Scientist: The target is a bacteriocin immunity protein from Lactiplantibacillus.

Target sequence: MTDNEETTLKATLMQQMSAAYDDPKVMADPELKAILVTAATGLNSDDQTYTAVVSELSHSISEYYVGHGHHKVPESFSAIYHQIQADVEAGKLDDSVLRQQEWSGLMFGPIMF

Starting minibinder: PLKRLRELAKELLAAPEEELESRAEELIRAAREAGFKGSFQRHIGEREKDKSPPAIILNSKIFLDEIEEAERRQ

Here is the predicted structure of the unmutated complex.
Amino acid sequence: MTDNEETTLKATLMQQMSAAYDDPKVMADPELKAILVTAATGLNSDDQTYTAVVSELSHSISEYYVGHGHHKVPESFSAIYHQIQADVEAGKLDDSVLRQQEWSGLMFGPIMF
Amino acid sequence: PLKRLRELAKELLAAPEEELESRAEELIRAAREAGFKGSFQRHIGEREKDKSPPAIILNSKIFLDEIEEAERRQ
């Protein structure tokens, strides 16, 4: 992934996260807000790569889905997740970004700590 | 002191796109002078890739929530 491509992906992600931050369903749920704040903190940090932040973000959305069911996931969060999937399918992100979701389904308990 | 930070953040979120970078710098400076310990005060608009309008807007929304939370703890 080139630096220009990463800058474009980050801007799109920030825009989607900003829209999710306005979503009343997200604002009412401290867990969903925390997911967005953690991802934004990572994107602002020099200590994490874009891929690492997006991997953790997709994992957190997947954990929320598992814990609450897909009908409870706000559309704004589903849009973020689907964009990540599309970026992986387009070859813009490594498919390891989505691999942590399998760990959530296989690992009993430790993800919530 | 937190009231001024809240007003600056709200003014930033209402501002036209071309003012976002300068207003983010003002907000960061004011937060530092006030001793505010929010998670995003250091990063709003500091790096070139963080200066995009979507990044400034999201970071400022989160910063505003942190200011308001700090006010409730007083």

None of these binders has been made or tested; structures and binding effects alike are predictions.

Would you expect mutating binder phenylalanine 40 to isoleucine, lysine 61 to methionine and isoleucine 62 to leucine to help engagement?

Colleague: No, it should hinder it greatly, and no reliable pose emerges. Lys61 in helix 4 hydrogen-bonds to target Ser18 and forms a salt bridge with target Asp22, which methionine cannot do. Phe40 and Ile62 both pack against target Val37, so any of the three could matter.

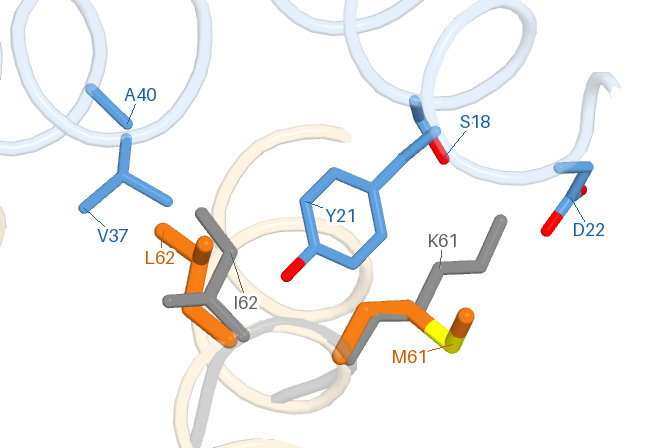
Lysine 61 to methionine and isoleucine 62 to leucine overlaid near target Ser18, Tyr21, Asp22 and Val37, with old side chains gray, new ones orange and the target blue. Each close-up shows one of several predicted models, with close polar atoms joined by dashes; a bond that most other predictions lack is treated as absent in the text.

Scientist: Should a candidate with arginine 47 to tyrosine, aspartate 50 to asparagine and lysine 61 to threonine bind worse than the parent sequence?

Colleague: Yes, far worse by prediction, with its placement uncertain. The original residues form salt bridges with target Asp46, Lys10 and Asp22 respectively, and all three replacements are uncharged.

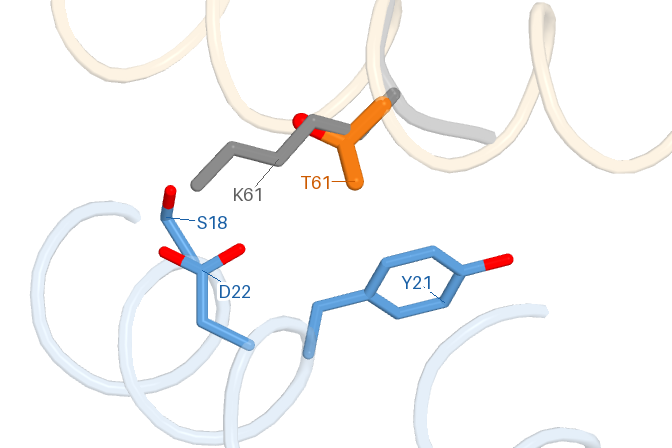
Lysine 61 to threonine overlaid near target Ser18, Tyr21 and Asp22.

Scientist: Is combining arginine 47 to glutamate, lysine 61 to histidine and aspartate 65 to glutamate favourable or unfavourable?

Colleague: Strongly unfavourable in the model, which cannot settle on a pose. Glu47 may repel target Asp46, and histidine is a short, mostly neutral substitute for Lys61. Glu65 keeps the charge that pairs with target Lys33 but lengthens its reach.

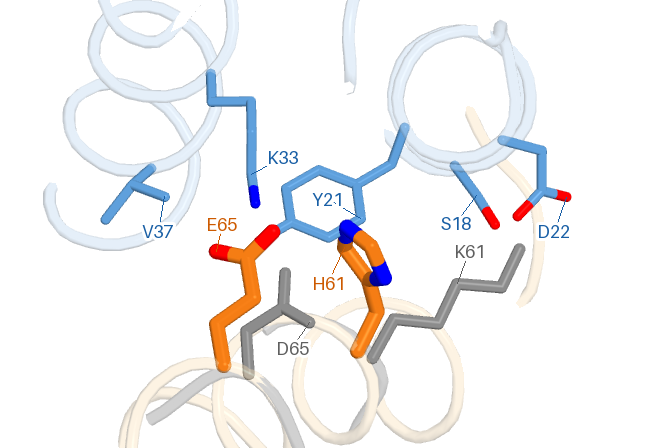
Lysine 61 to histidine and aspartate 65 to glutamate overlaid near target Tyr21, Asp22 and Lys33.

Scientist: Which way does affinity move with phenylalanine 40 to leucine, histidine 43 to phenylalanine and arginine 47 to leucine?

Colleague: Predicted affinity falls sharply, and the docking is unresolved. In the parent sequence, these helix 3 residues cover target Val37, Ala40, Thr41 and Asn44. Leucine cannot reproduce Arg47's hydrogen bond to the target Asn44 backbone or its salt bridge, which may contribute.

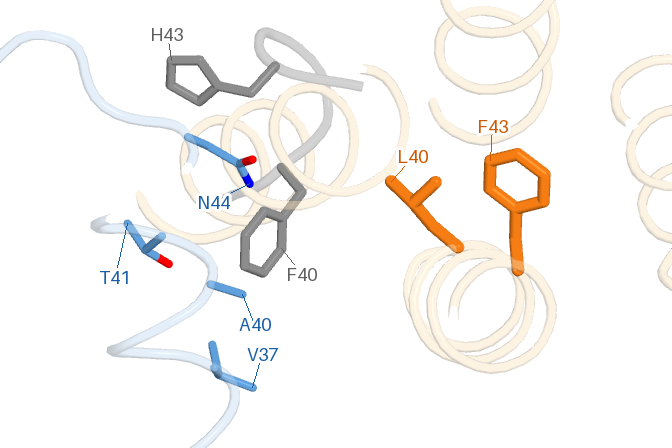
Phenylalanine 40 to leucine and histidine 43 to phenylalanine overlaid near target Val37, Ala40, Thr41 and Asn44.

Scientist: Do leucine 58 to glutamine, isoleucine 62 to arginine and aspartate 65 to glycine make a stronger or weaker binder?

Colleague: A much weaker one is predicted, without a dependable pose. Leu58 and Ile62 cover a largely hydrophobic patch including target Met17, Tyr21 and Val37, where polar groups are probably costly to bury. Glycine also gives up the salt bridge to target Lys33 and may loosen helix 4.

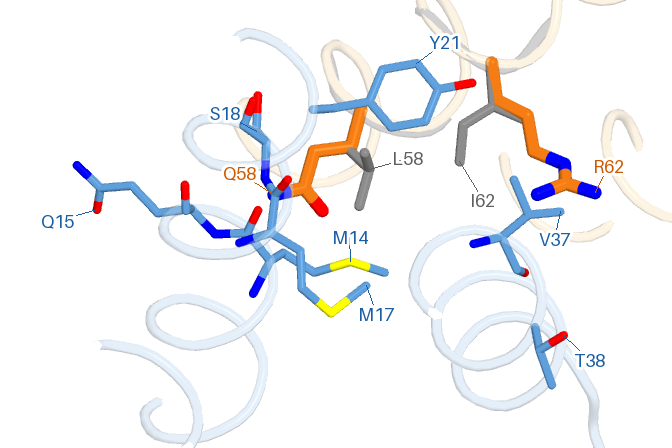
Leucine 58 to glutamine and isoleucine 62 to arginine overlaid near target Met17, Tyr21 and Val37.

Scientist: Would you expect lysine 3 to arginine, histidine 43 to tryptophan and glutamate 46 to phenylalanine to help?

Colleague: Yes, they should, and this becomes the parent sequence. Phe46 packs on target Asn44, where glutamate had no steady contact. Trp43 gives up histidine's contact with that residue, and position 3 stays off the interface. Elsewhere, Asp65 gains target Met27 while Leu58 loses target Ser18 and Tyr21. The new aromatic packing may help, but no mutation is isolated.

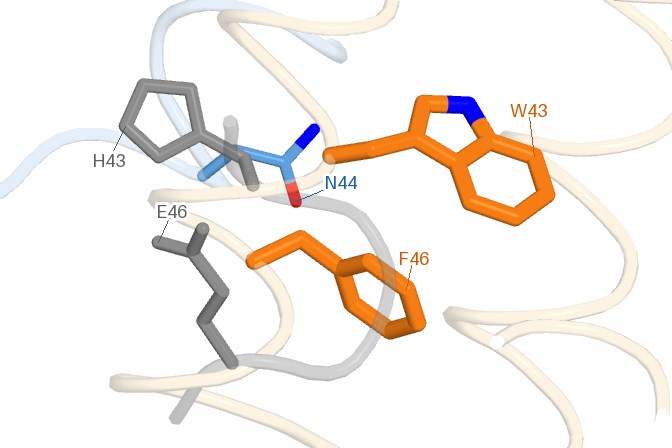
Histidine 43 to tryptophan and glutamate 46 to phenylalanine beside target Asn44.

Scientist: Should phenylalanine 46 to threonine, aspartate 50 to tryptophan and aspartate 65 to tryptophan bind worse?

Colleague: Yes, much worse in the prediction, which finds no convincing arrangement. Threonine removes the ring resting on target Asn44, and bulky, neutral tryptophans replace the acids paired with target Lys10 and Lys33.

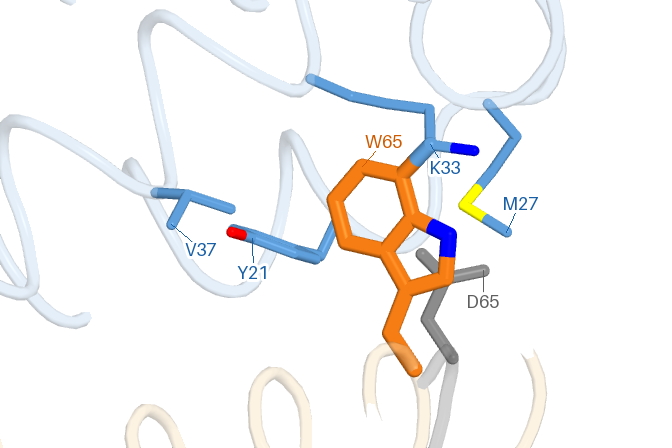
Aspartate 65 to tryptophan near target Tyr21, Met27 and Lys33.

Scientist: Are phenylalanine 40 to leucine, lysine 51 to arginine and serine 60 to threonine favourable together?

Colleague: Favourable, by prediction, and all three are carried forward. None of these positions touches the target steadily before or after, Phe40 having already lost its hold. Contacts do not explain the gain.

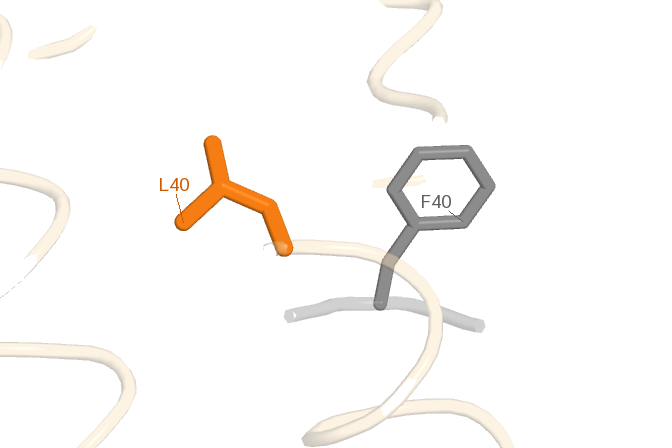
Phenylalanine 40 to leucine, with no target residue close enough to draw.

Scientist: Where does affinity go with serine 22 to alanine, phenylalanine 46 to methionine and asparagine 59 to leucine?

Colleague: Steeply downward, in the model. Met46 still packs on target Asn44, and position 22 stays off the interface. Asn59 hydrogen-bonds to target Asn44, whereas leucine only grazes it. Losing that polar partner is a plausible cause, though other contacts shift too.

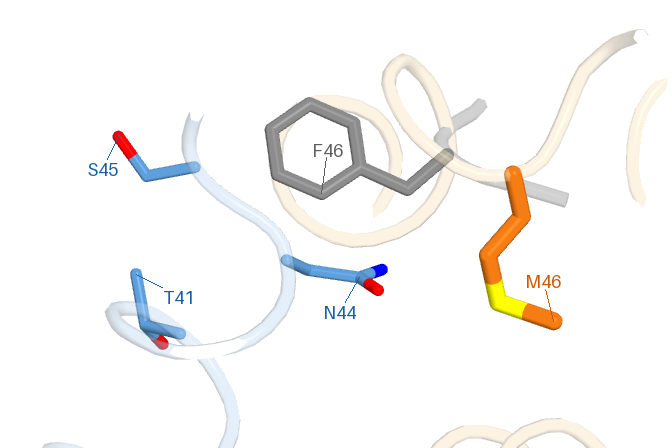
Phenylalanine 46 to methionine near target Thr41, Asn44 and Ser45.

Scientist: Stronger or weaker with tryptophan 43 to histidine, proline 54 to tryptophan and isoleucine 62 to leucine?

Colleague: Predicted to be far weaker, with no trustworthy pose. In the current parent sequence, Trp43 lies across target Val37, Ala40 and Thr41, and histidine offers less surface. Pro54 fits against target Ala11, Met14 and Gln15, where tryptophan may be too large. Leucine also reshapes the side chain facing target Tyr21.

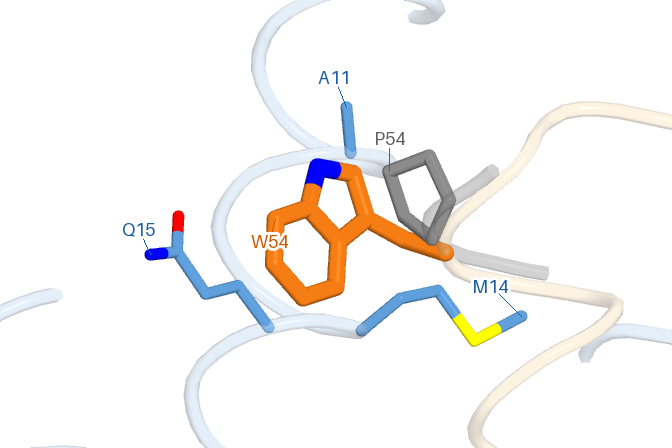
Proline 54 to tryptophan near target Ala11, Met14 and Gln15.

Scientist: Would aspartate 50 to isoleucine, isoleucine 57 to leucine and leucine 58 to tyrosine help engagement?

Colleague: No, they should hinder it badly, and the binder's position becomes unclear. Asp50 and Ile57 only brush the target, but Leu58 packs on target Met14 and Met17. Tyrosine's rigid ring and hydroxyl may fit poorly there.

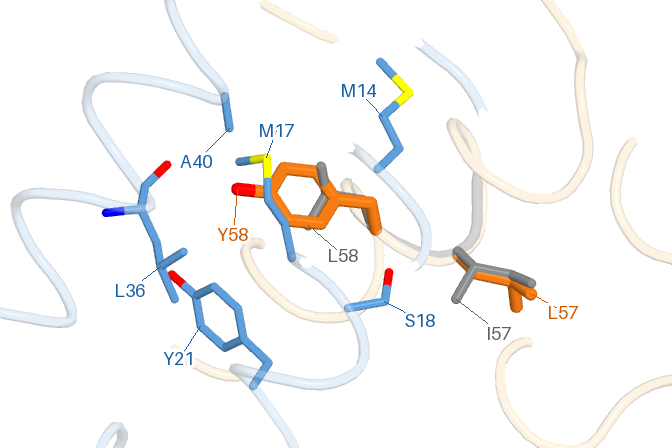
Leucine 58 to tyrosine and isoleucine 57 to leucine overlaid near target Met14, Met17, Ser18 and Tyr21.

Scientist: Should proline 1 to serine, arginine 47 to leucine and glutamate 68 to leucine bind worse?

Colleague: No, this candidate should bind better, and it becomes the parent sequence. None of these positions holds a steady contact before or after, but Phe46 now also packs on target Thr41, suggesting an indirect effect. Leu40 and Leu47 both appeared in an earlier, much weaker candidate, so their effects may depend on the surrounding residues.

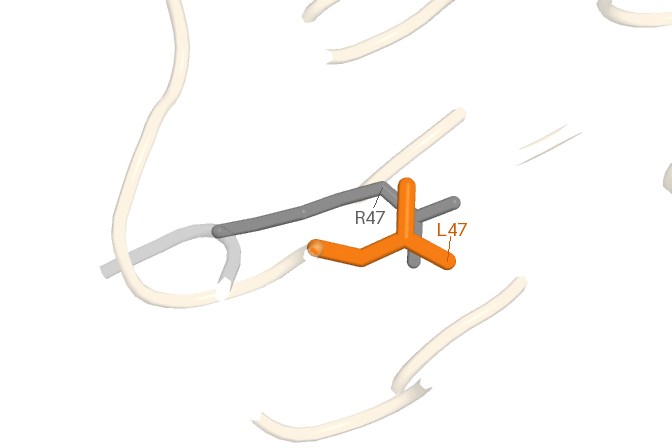
Arginine 47 to leucine, with no target residue near enough to show.

Scientist: Favourable or unfavourable: aspartate 50 to glutamate, alanine 55 to leucine and isoleucine 57 to threonine?

Colleague: Predicted to be very unfavourable. Leu55 keeps alanine's contact with target Met14 and adds target Asn44. Position 50 trades glancing contacts with target Lys10 and Met14 for one with target Asn44, while Thr57 still skims target Ser18. The contacts show no obvious loss, though leucine may crowd a tight spot.

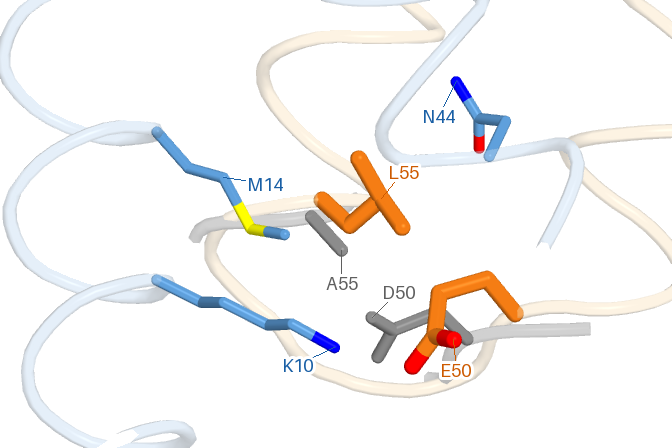
Alanine 55 to leucine and aspartate 50 to glutamate near target Lys10, Met14 and Asn44.

Scientist: How does affinity move with tryptophan 43 to arginine, alanine 55 to isoleucine and lysine 61 to arginine?

Colleague: The computed affinity drops a long way, and the pose is doubtful. Arg43 replaces the ring on target Ala40 with a charge, and Ile55 adds bulk against target Met14. Arg61 stays positive, but its broader tip may not suit target Ser18 and Asp22.

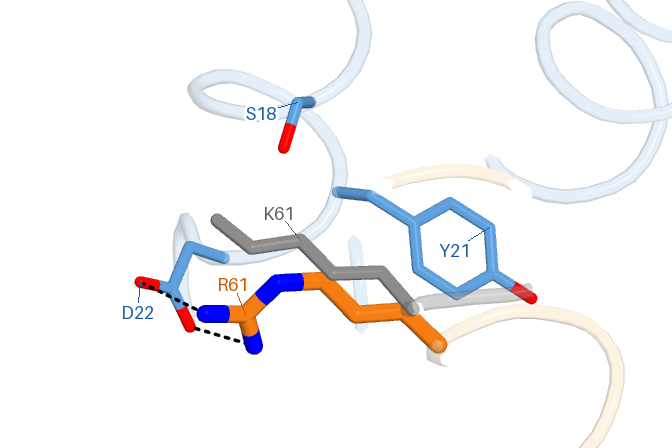
Lysine 61 to arginine near target Ser18, Tyr21 and Asp22.

Scientist: Do alanine 55 to aspartate, isoleucine 57 to glutamine and aspartate 65 to glutamine give a stronger or weaker binder?

Colleague: A far weaker one is expected. Gln65 keeps target Met27 and adds target Tyr21, but loses the salt bridge to target Lys33. Asp55 puts a charge against hydrophobic target Met14, and either change could be costly. Position 57 remains peripheral.

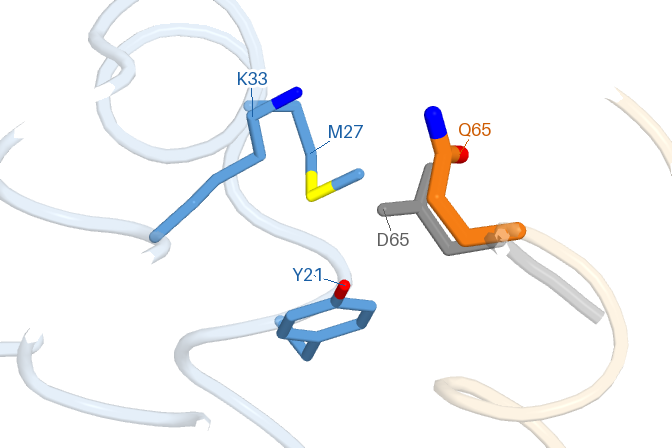
Aspartate 65 to glutamine near target Tyr21, Met27 and Lys33.

Scientist: Would you expect phenylalanine 46 to threonine, lysine 61 to tyrosine and isoleucine 62 to methionine to help?

Colleague: No, they should hinder engagement severely, leaving no clear pose. Threonine offers less surface to target Thr41 and Asn44, tyrosine cannot form the salt bridge with target Asp22, and flexible methionine replaces branched isoleucine against target Tyr21.

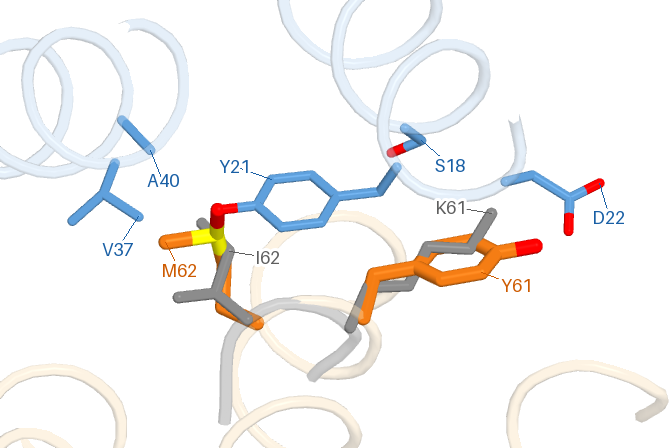
Lysine 61 to tyrosine and isoleucine 62 to methionine near target Ser18, Tyr21, Asp22 and Val37.

Scientist: Which design comes out best?

Colleague: The one carrying Ser1, Arg3, Leu40, Trp43, Phe46, Leu47, Arg51, Thr60 and Leu68. It is predicted to bind far better than the start, with a confidently modelled interface.

Final sequence: SLRRLRELAKELLAAPEEELESRAEELIRAAREAGFKGSLQRWIGFLEKDRSPPAIILNTKIFLDEILEAERRQ

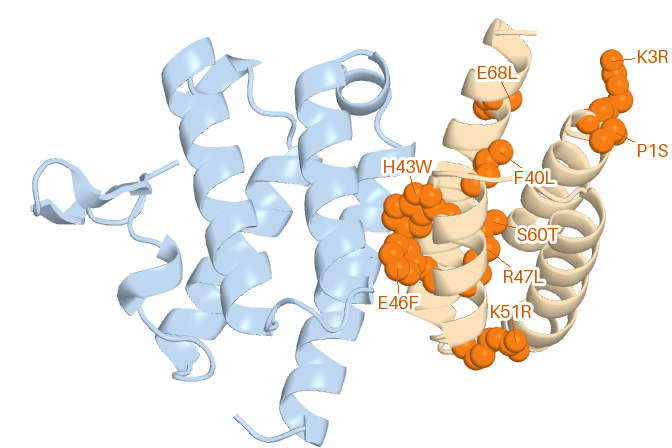
The final complex, with the target pale blue, the binder pale orange and side chains that differ from the start as orange spheres.

Scientist: What does this target want from a binder?

Colleague: The predictions favour keeping helix 4's contact face intact. That means compact Pro54 against target Ala11 and Gln15, small Ala55 against target Met14, aliphatic Leu58 on target Met14 and Met17, and Ile62 on target Tyr21. Polar partners surround this packing: Asn59 for target Asn44, Lys61 for target Ser18 and Asp22, and Asp65 for target Lys33.

On helix 3, they favour aromatic Trp43 and Phe46 over target Ala40, Thr41 and Asn44, with Lys49 reaching the target Asn44 backbone and Asp46.

They argue against bulk at binder positions 54 and 55, polar groups at 58 and 62, and replacing Asn59, Lys61 or Asp65. Because the mutations always come in threes, each preference for a single position remains an inference.